# Nanobody variants against the cytochrome c oxidase copper chaperone

Target, cytochrome c oxidase copper chaperone: MSTLSAASLESSAGTGSTEQKKPLKPCCACPETKKVRDACIIEKGEEKCTDLIEAHKECMRALGFKI

Starting binder, a nanobody: QVQLQESGGGLVQPGGSLRLSCAASGSTSNIIMMGWYRQDPGKGRELVALILSRGRAVYAGSVKGRFTISRDNAKNTVYLEMSSLKPEDTAVYYCNARRALEPYVLLEFWGQGTQVTVSS

The two are predicted to dock like this:
């Protein structure tokens, strides 16, 4: 059984956690799409951020969340 | 289990253009997103652009309108077309891929990085 190439190559014991199969919670899944969505909403209002709202939903759905 | 190989970095003058490529190999099924991050010395990696498996793209504000991310599914390769380059775009650019292993479980992979330098 091979480990993840990133984990095995980057000495995950030194810097990362051992979160290989730890389930993500909705609050913490897809942080990048969440961050850019939130920034857009704050700056322009929800009506002007449809693409970024959909991007975050797509990421969450790919992880199995029902949104 | 996913290997990422970047290419296309280099030295370019302000206002110039570069195209970065990142080829994914290995266990590439269920990659739900790929993208580019960049890093200044002594700082964390910041998002530049992401592309989701269905083709939707997300950009950092600082590069929106100047950079375009695209994906060639047949080659498992993503591209970053960088135009109107500025000295502040100088950084090491890292390819990133995220693979869904099980519901709610995400695996993350990084490339080795490629240097982009924008200087006169």
């Amino acid at each position: 059984m091979s480990t993840l190439s990133a984990a095995s190559l980057e000495s995950s014991a030194g810097t990362g956690s051992t979160e290989q199969k730890k389930p993500l919670k909705p609050c913490c899944a897809c942080p990048e799409t969440k961050k850019v969505r939130d920034a857009c909403i704050i700056e322009k209002g929800e009506e002007k951020c449809t693409d970024l709202i959909e991007a975050h939903k797509e990421c969450m759905r790919a992880l199995g969340f029902k949104i | 289990q996913v290997q990422l190989q970047e290419s296309g970095g280099g030295l370019v003058q302000p206002g110039g253009s570069l195209r970065l490529s990142c080829a994914a190999s290995g266990s590439t099924s269920n990659i739900i997103m790929m993208g580019w991050y960049r890093q200044d010395p002594g700082k964390g990696r910041e998002l530049v652009a992401l592309i989701l498996s269905r083709g939707r793209a997300v950009y950092a504000g600082s590069v929106k309108g100047r950079f375009t991310i695209s994906r060639d599914n047949a080659k498992n390769t993503v591209y970053l077309e960088m135009s109107s380059l500025k000295p502040e775009d100088t950084a090491v650019y890292y390819c990133n891929a995220r693979r869904a292993l099980e519901p709610y479980v995400l695996l993350e992979f990084w490339g080795q990085g490629t240097q982009v330098t924008v200087s006169s």

The site spans the target's helical residues E32 to V36 and D51 to L63, with loops at K21 to L24 and G64 to F65. Numbering is sequential along each chain, not an antibody scheme. Every swap is in the binder, and the parent is the best design so far. All structures and outcomes come from a prediction model and may not reflect real binding.

## Trial 1: A100L

A100, in CDR3, only grazes target A62 and L63. With leucine there, predicted binding improves. L100 rests against target L63, probably supplying hydrophobic contact that alanine is too short to make. This variant becomes the parent.

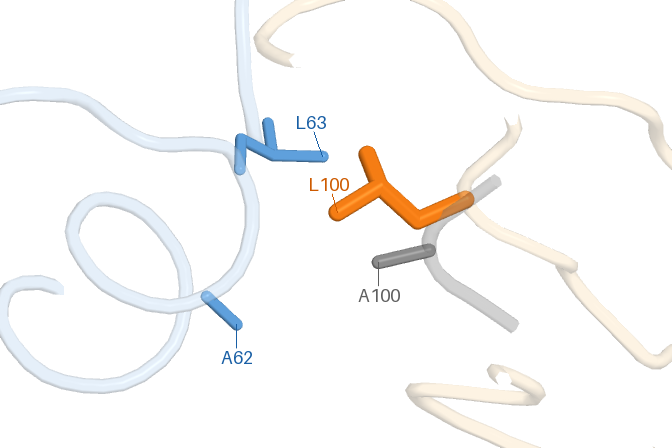
A100L beside target A62 and L63, with the old side chain gray, the new one orange and target residues blue. Dashes in these pictures mark polar contacts in a single prediction; the text counts only contacts that most of the models share.

## Trial 2: L52Y+R54M+L101V

In CDR2, L52 lies against target E58 and C59, and R54 against target E58; CDR3's L101 meets target K21. The swaps greatly weaken predicted binding. No reliable pose emerges. Tyrosine may crowd the helix, but the three effects cannot be separated.

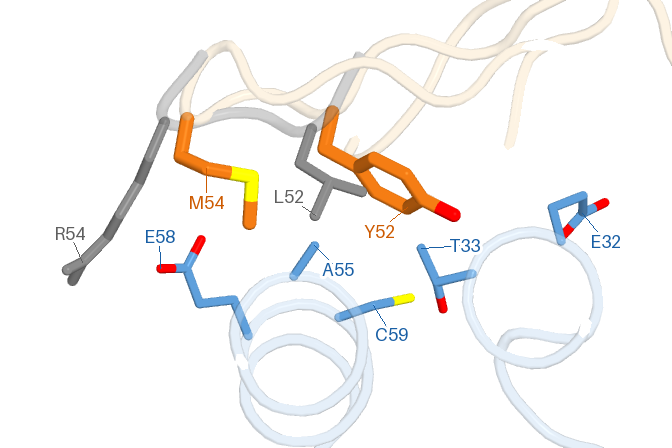
L52Y and R54M with target A55, E58 and C59.

## Trial 3: R56S+L100N+Y104L

R56, in CDR2, forms a salt bridge with target E58. L100 contacts target L63, while CDR3's Y104 covers target G64 and F65 and makes backbone hydrogen bonds with target L24 and L63. Versus the parent, the variant is predicted to bind worse. S56 and N100 hardly reach the target, and L104 keeps only its links to target L63 and F65. Any of these losses could contribute.

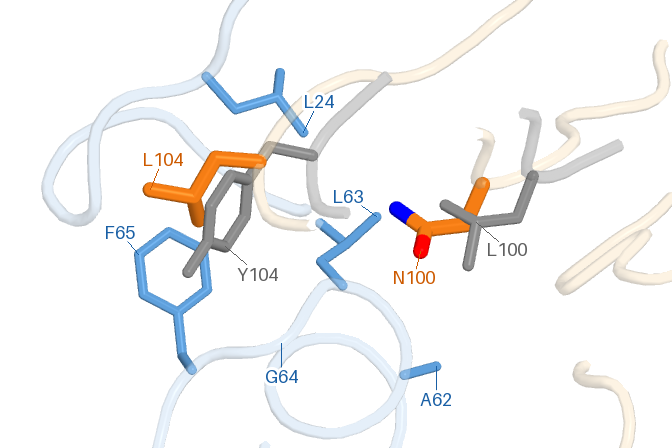
Y104L and L100N with target L24 and A62 to F65.

## Trial 4: L50P

L50, in CDR2, brushes target E32 and T33. The variant's modelled hold is far looser, with no dependable pose. Such light contact hardly explains this; proline more likely distorts the strand supporting CDR2.

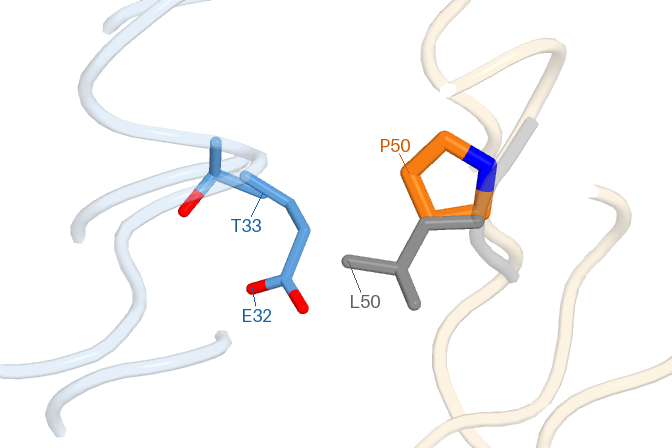
L50P near target E32 and T33.

## Trial 5: Y59H+E108Y

CDR2's Y59 skims target V36, and CDR3's E108 skims target T18. Making both swaps leaves predicted binding about the same. H59 still skims target V36, while Y108 grazes target L9 and S11. Both positions seem peripheral, and the parent stays.

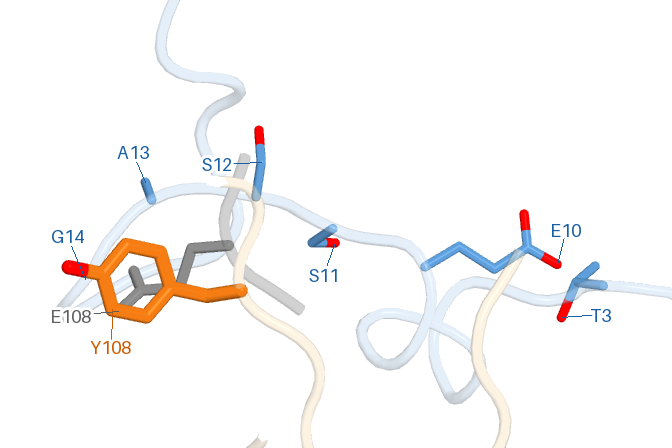
E108Y with target residues including E10, S11 and S12.

## Trial 6: Y104S

Y104 lies on target G64 and F65, its backbone bonded to target L24 and L63. Serine here weakens computed binding. S104 only brushes target Q20 to K22 and L24. The backbone bonds vanish too, suggesting that the ring holds the loop where they can form.

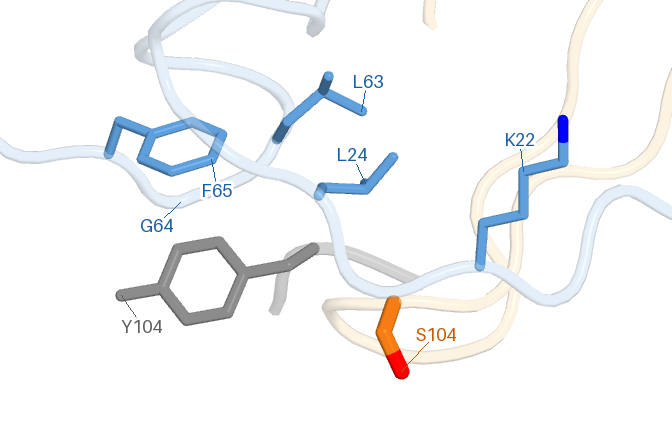
Y104S with target K22, L24 and L63 to F65.

## Trial 7: L100F+Y104I

L100 touches target L63, and Y104 bridges target L24 and L63 to F65. Versus the parent, the pair is expected to bind worse. The pose shifts: F100 meets target K22 and L63, while I104 moves to target K21 and K22. These contacts apparently do not replace tyrosine's, though phenylalanine may share the cost.

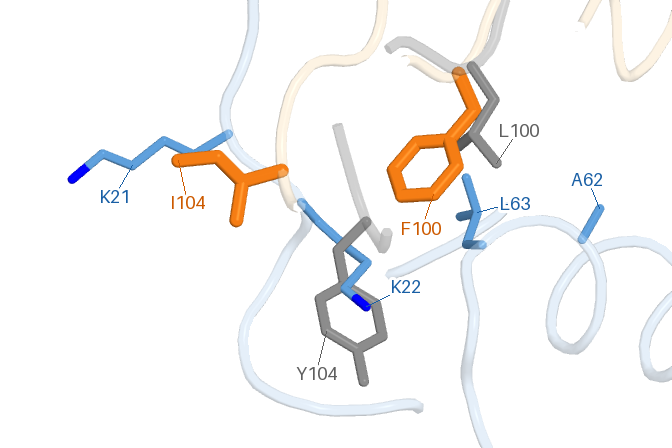
Y104I and L100F with target K21, K22, A62 and L63, the old binder laid onto the new pose.

## Trial 8: F109L

F109, late in CDR3, leans on target S17. The variant's predicted hold is looser than the parent's. L109 meets target E19 instead, and its neighbours gain contacts, so the interface does not explain the decline.

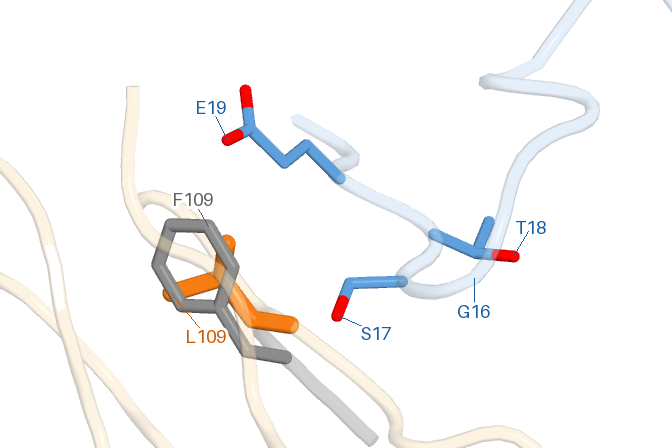
F109L beside target G16 to E19.

## Trial 9: Y59L+V105T+L107I

Y59 grazes target V36. In CDR3, V105 rests on target K21, and L107 skims target E19 and Q20. The three swaps together leave modelled binding essentially unchanged. All the new side chains touch only lightly, suggesting tolerant edge positions. The parent stays.

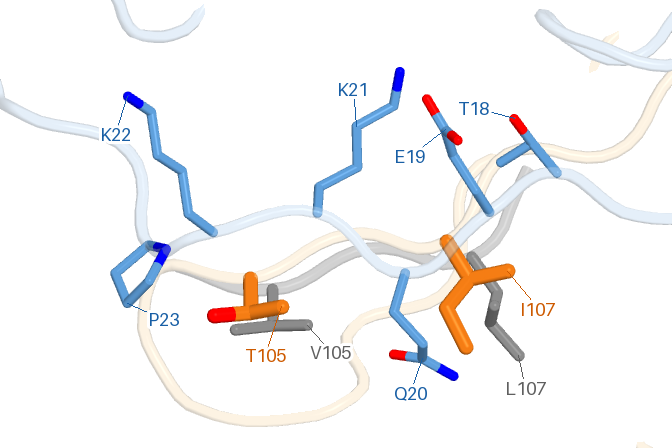
V105T and L107I along target T18 to P23.

## Trial 10: L52V+R98N+L100W

L52 contacts target E58 and C59, CDR3's R98 forms a salt bridge with target E32, and L100 meets target L63. The combination sharply weakens predicted binding, and no trustworthy pose results. Asparagine cannot keep the salt bridge, valine shortens a hydrophobic contact and tryptophan adds bulk; any could be responsible.

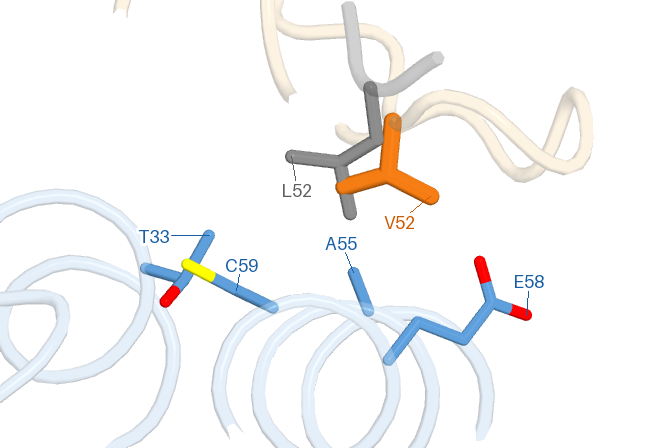
L52V with target T33, A55, E58 and C59.

## Trial 11: Y104G

Y104 provides backbone bonds to target L24 and L63 and contact with target G64 and F65. Versus the parent, the glycine variant is predicted to bind worse. G104 merely grazes target Q20 to K22 and L24, and binder L106 loses target L24. As with serine, removing the ring seems to unseat the loop.

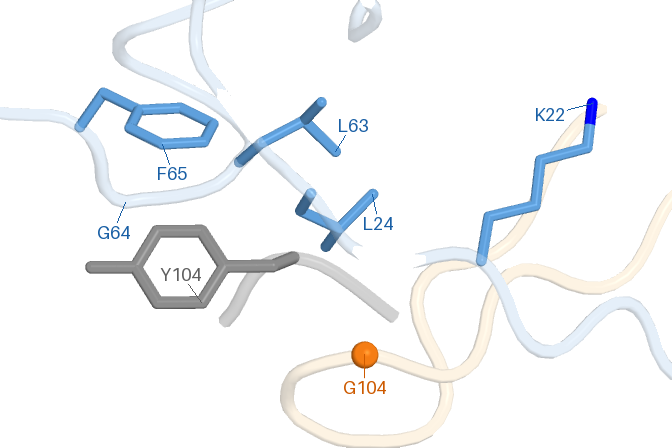
Y104G with target K22, L24 and L63 to F65.

## Trial 12: L106A

L106, in CDR3, presses against target L24 and L63. The variant's computed hold is firmer. A106 makes only glancing contact, but the pose shifts: Y104 reaches target P23, and R98 bonds to the backbone of target A29. The smaller side chain may let the loop settle better. This becomes the parent.

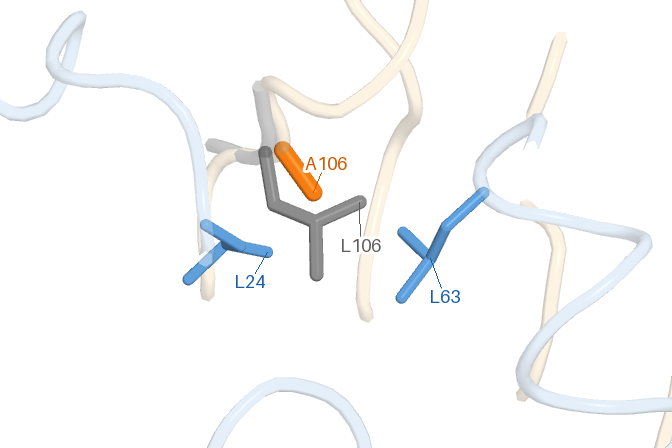
L106A beside target L24 and L63.

## Trial 13: I32Y+P103I+L107E

I32, in CDR1, sits on target A62 and L63. In CDR3, P103 grazes target L63 and L107 grazes target Q20. With all three swaps, predicted binding improves. In a shifted pose, Y32 keeps isoleucine's partners, I103 lies against target G64, and E107 has no lasting contact. Binder V105 also gains target P23. Added CDR3 packing may help, though no swap is isolated. All three carry forward.

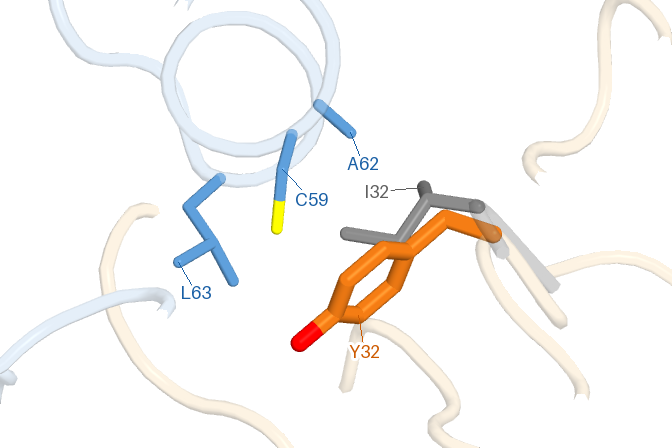
I32Y with target C59, A62 and L63.

## Trial 14: Y32I

Y32 covers target A62 and L63. Restoring isoleucine leaves expected binding much as it is. I32 covers the same residues, although Y37 and R98 lose their polar links to target E32. The previous gain therefore probably owes more to P103I, L107E or both. The parent keeps Y32.

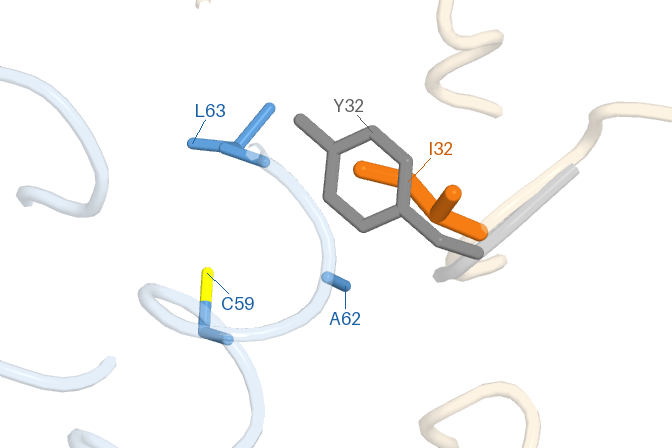
Y32I with target C59, A62 and L63.

## Trial 15: L101I

L101 rests against target K21. Versus the parent, the variant is predicted to bind about equally well. I101 makes the same contact, as suits a side chain of similar size and chemistry. L101 stays.

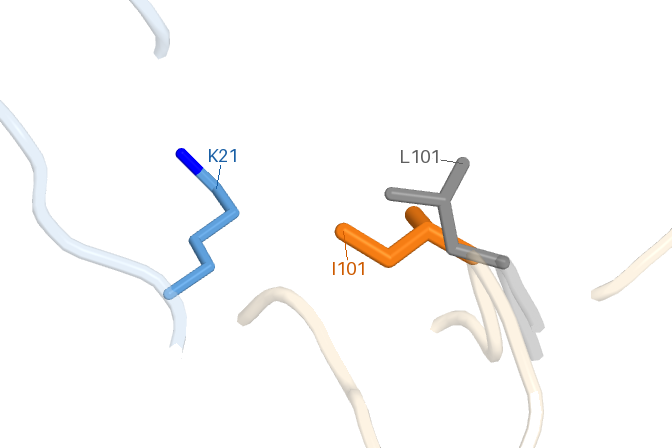
L101I beside target K21.

## Trial 16: Y32R+R56S

Y32 lies on target A62 and L63. R56 forms salt bridges with target D51 and E58 and lies along target E54 and A55. The variant's modelled hold is far looser. R32 bonds to the backbone of target A62 but leaves L63, S56 keeps only a hydrogen bond to target E58, and CDR3 loses contacts. Both lost charge pairing and a charge placed on a hydrophobic patch are plausible causes.

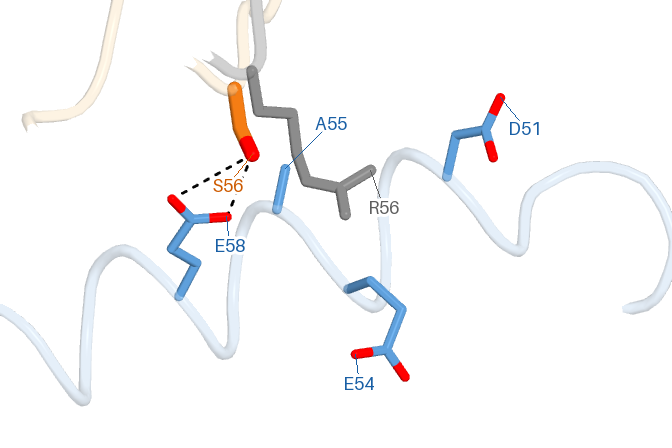
R56S with target D51, E54, A55 and E58.

## Trial 17: M33Y+R54S

M33, in CDR1, contacts target C59, and R54 leans on target E58. Together the swaps improve predicted binding. Y33 hydrogen-bonds to target E32, and S54 bonds to target E58 through both backbone and side chain. These bonds to acidic residues may outweigh R56's lost bridge to target D51, but neither swap is tested alone. Both carry forward.

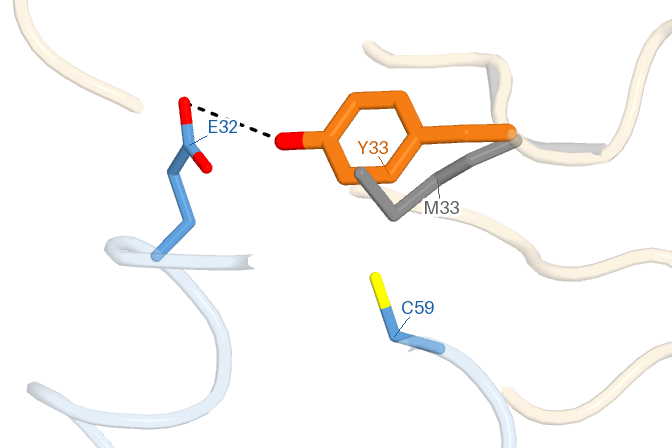
M33Y with target E32 and C59.

## Trial 18: L52Y+L100F+E108T

L52 sits against target A55, E58 and C59, L100 meets target L63, and E108 has no persistent contact. The swaps greatly weaken computed binding, leaving no credible pose. Every variant that replaces binder L52 ends this way, hinting at a tight fit, though each carries other swaps too.

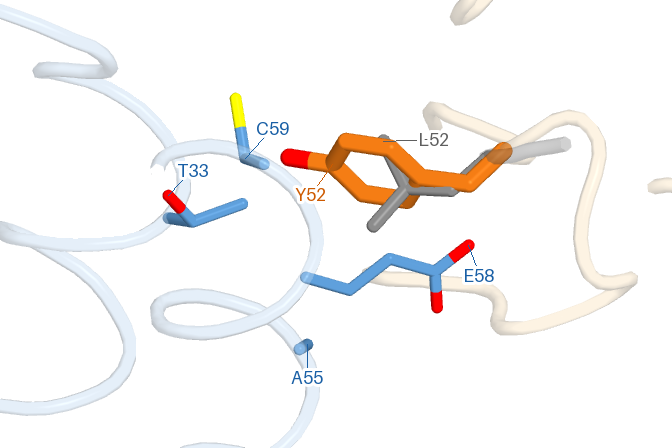
L52Y with target T33, A55, E58 and C59, the variant laid onto the earlier design's pose.

## The resulting design

The best design comes from trial 17 and carries I32Y+M33Y+R54S+A100L+P103I+L106A+L107E. It is predicted to bind far better than the start, with a confidently modelled interface.

Final sequence: QVQLQESGGGLVQPGGSLRLSCAASGSTSNIYYMGWYRQDPGKGRELVALILSSGRAVYAGSVKGRFTISRDNAKNTVYLEMSSLKPEDTAVYYCNARRLLEIYVAEEFWGQGTQVTVSS

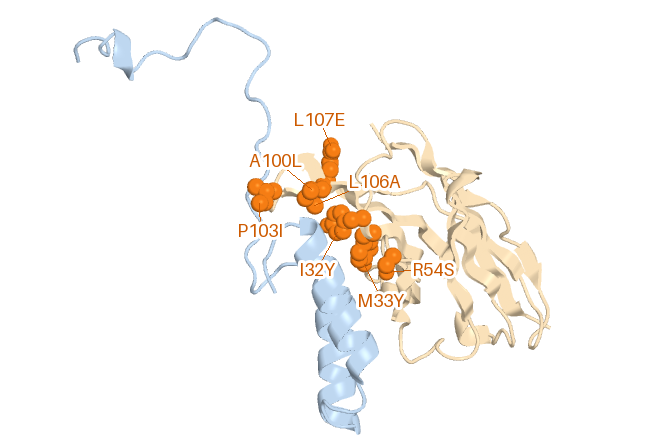
The final complex, target pale blue and binder pale orange, with side chains that differ from the start as orange spheres.

## What this target wants from a binder

The predictions favor hydrophobic cover for target A62 and L63, from leucine at binder position 100 and tyrosine or isoleucine at 32. They favor tyrosine at 104, lying on target P23, G64 and F65 with its backbone bonded to target L24 and L63, and alanine over leucine at nearby 106.

The acidic residues appear to suit hydrogen-bond donors and positive charge: binder Y33, Y37 and R98 for target E32, and binder S54 and R56 for target E58. Binder L52 fits against target A55, E58 and C59. The evidence for these choices comes from combined swaps and modelled contacts.

The predictions argue against proline at binder 50, tiny side chains at 104 and leucine at 109. Less certainly, they disfavor replacing binder L52, R56 or R98, arginine at 32, and asparagine or aromatics at 100. Binder positions 59, 101, 105, 107 and 108 look more tolerant.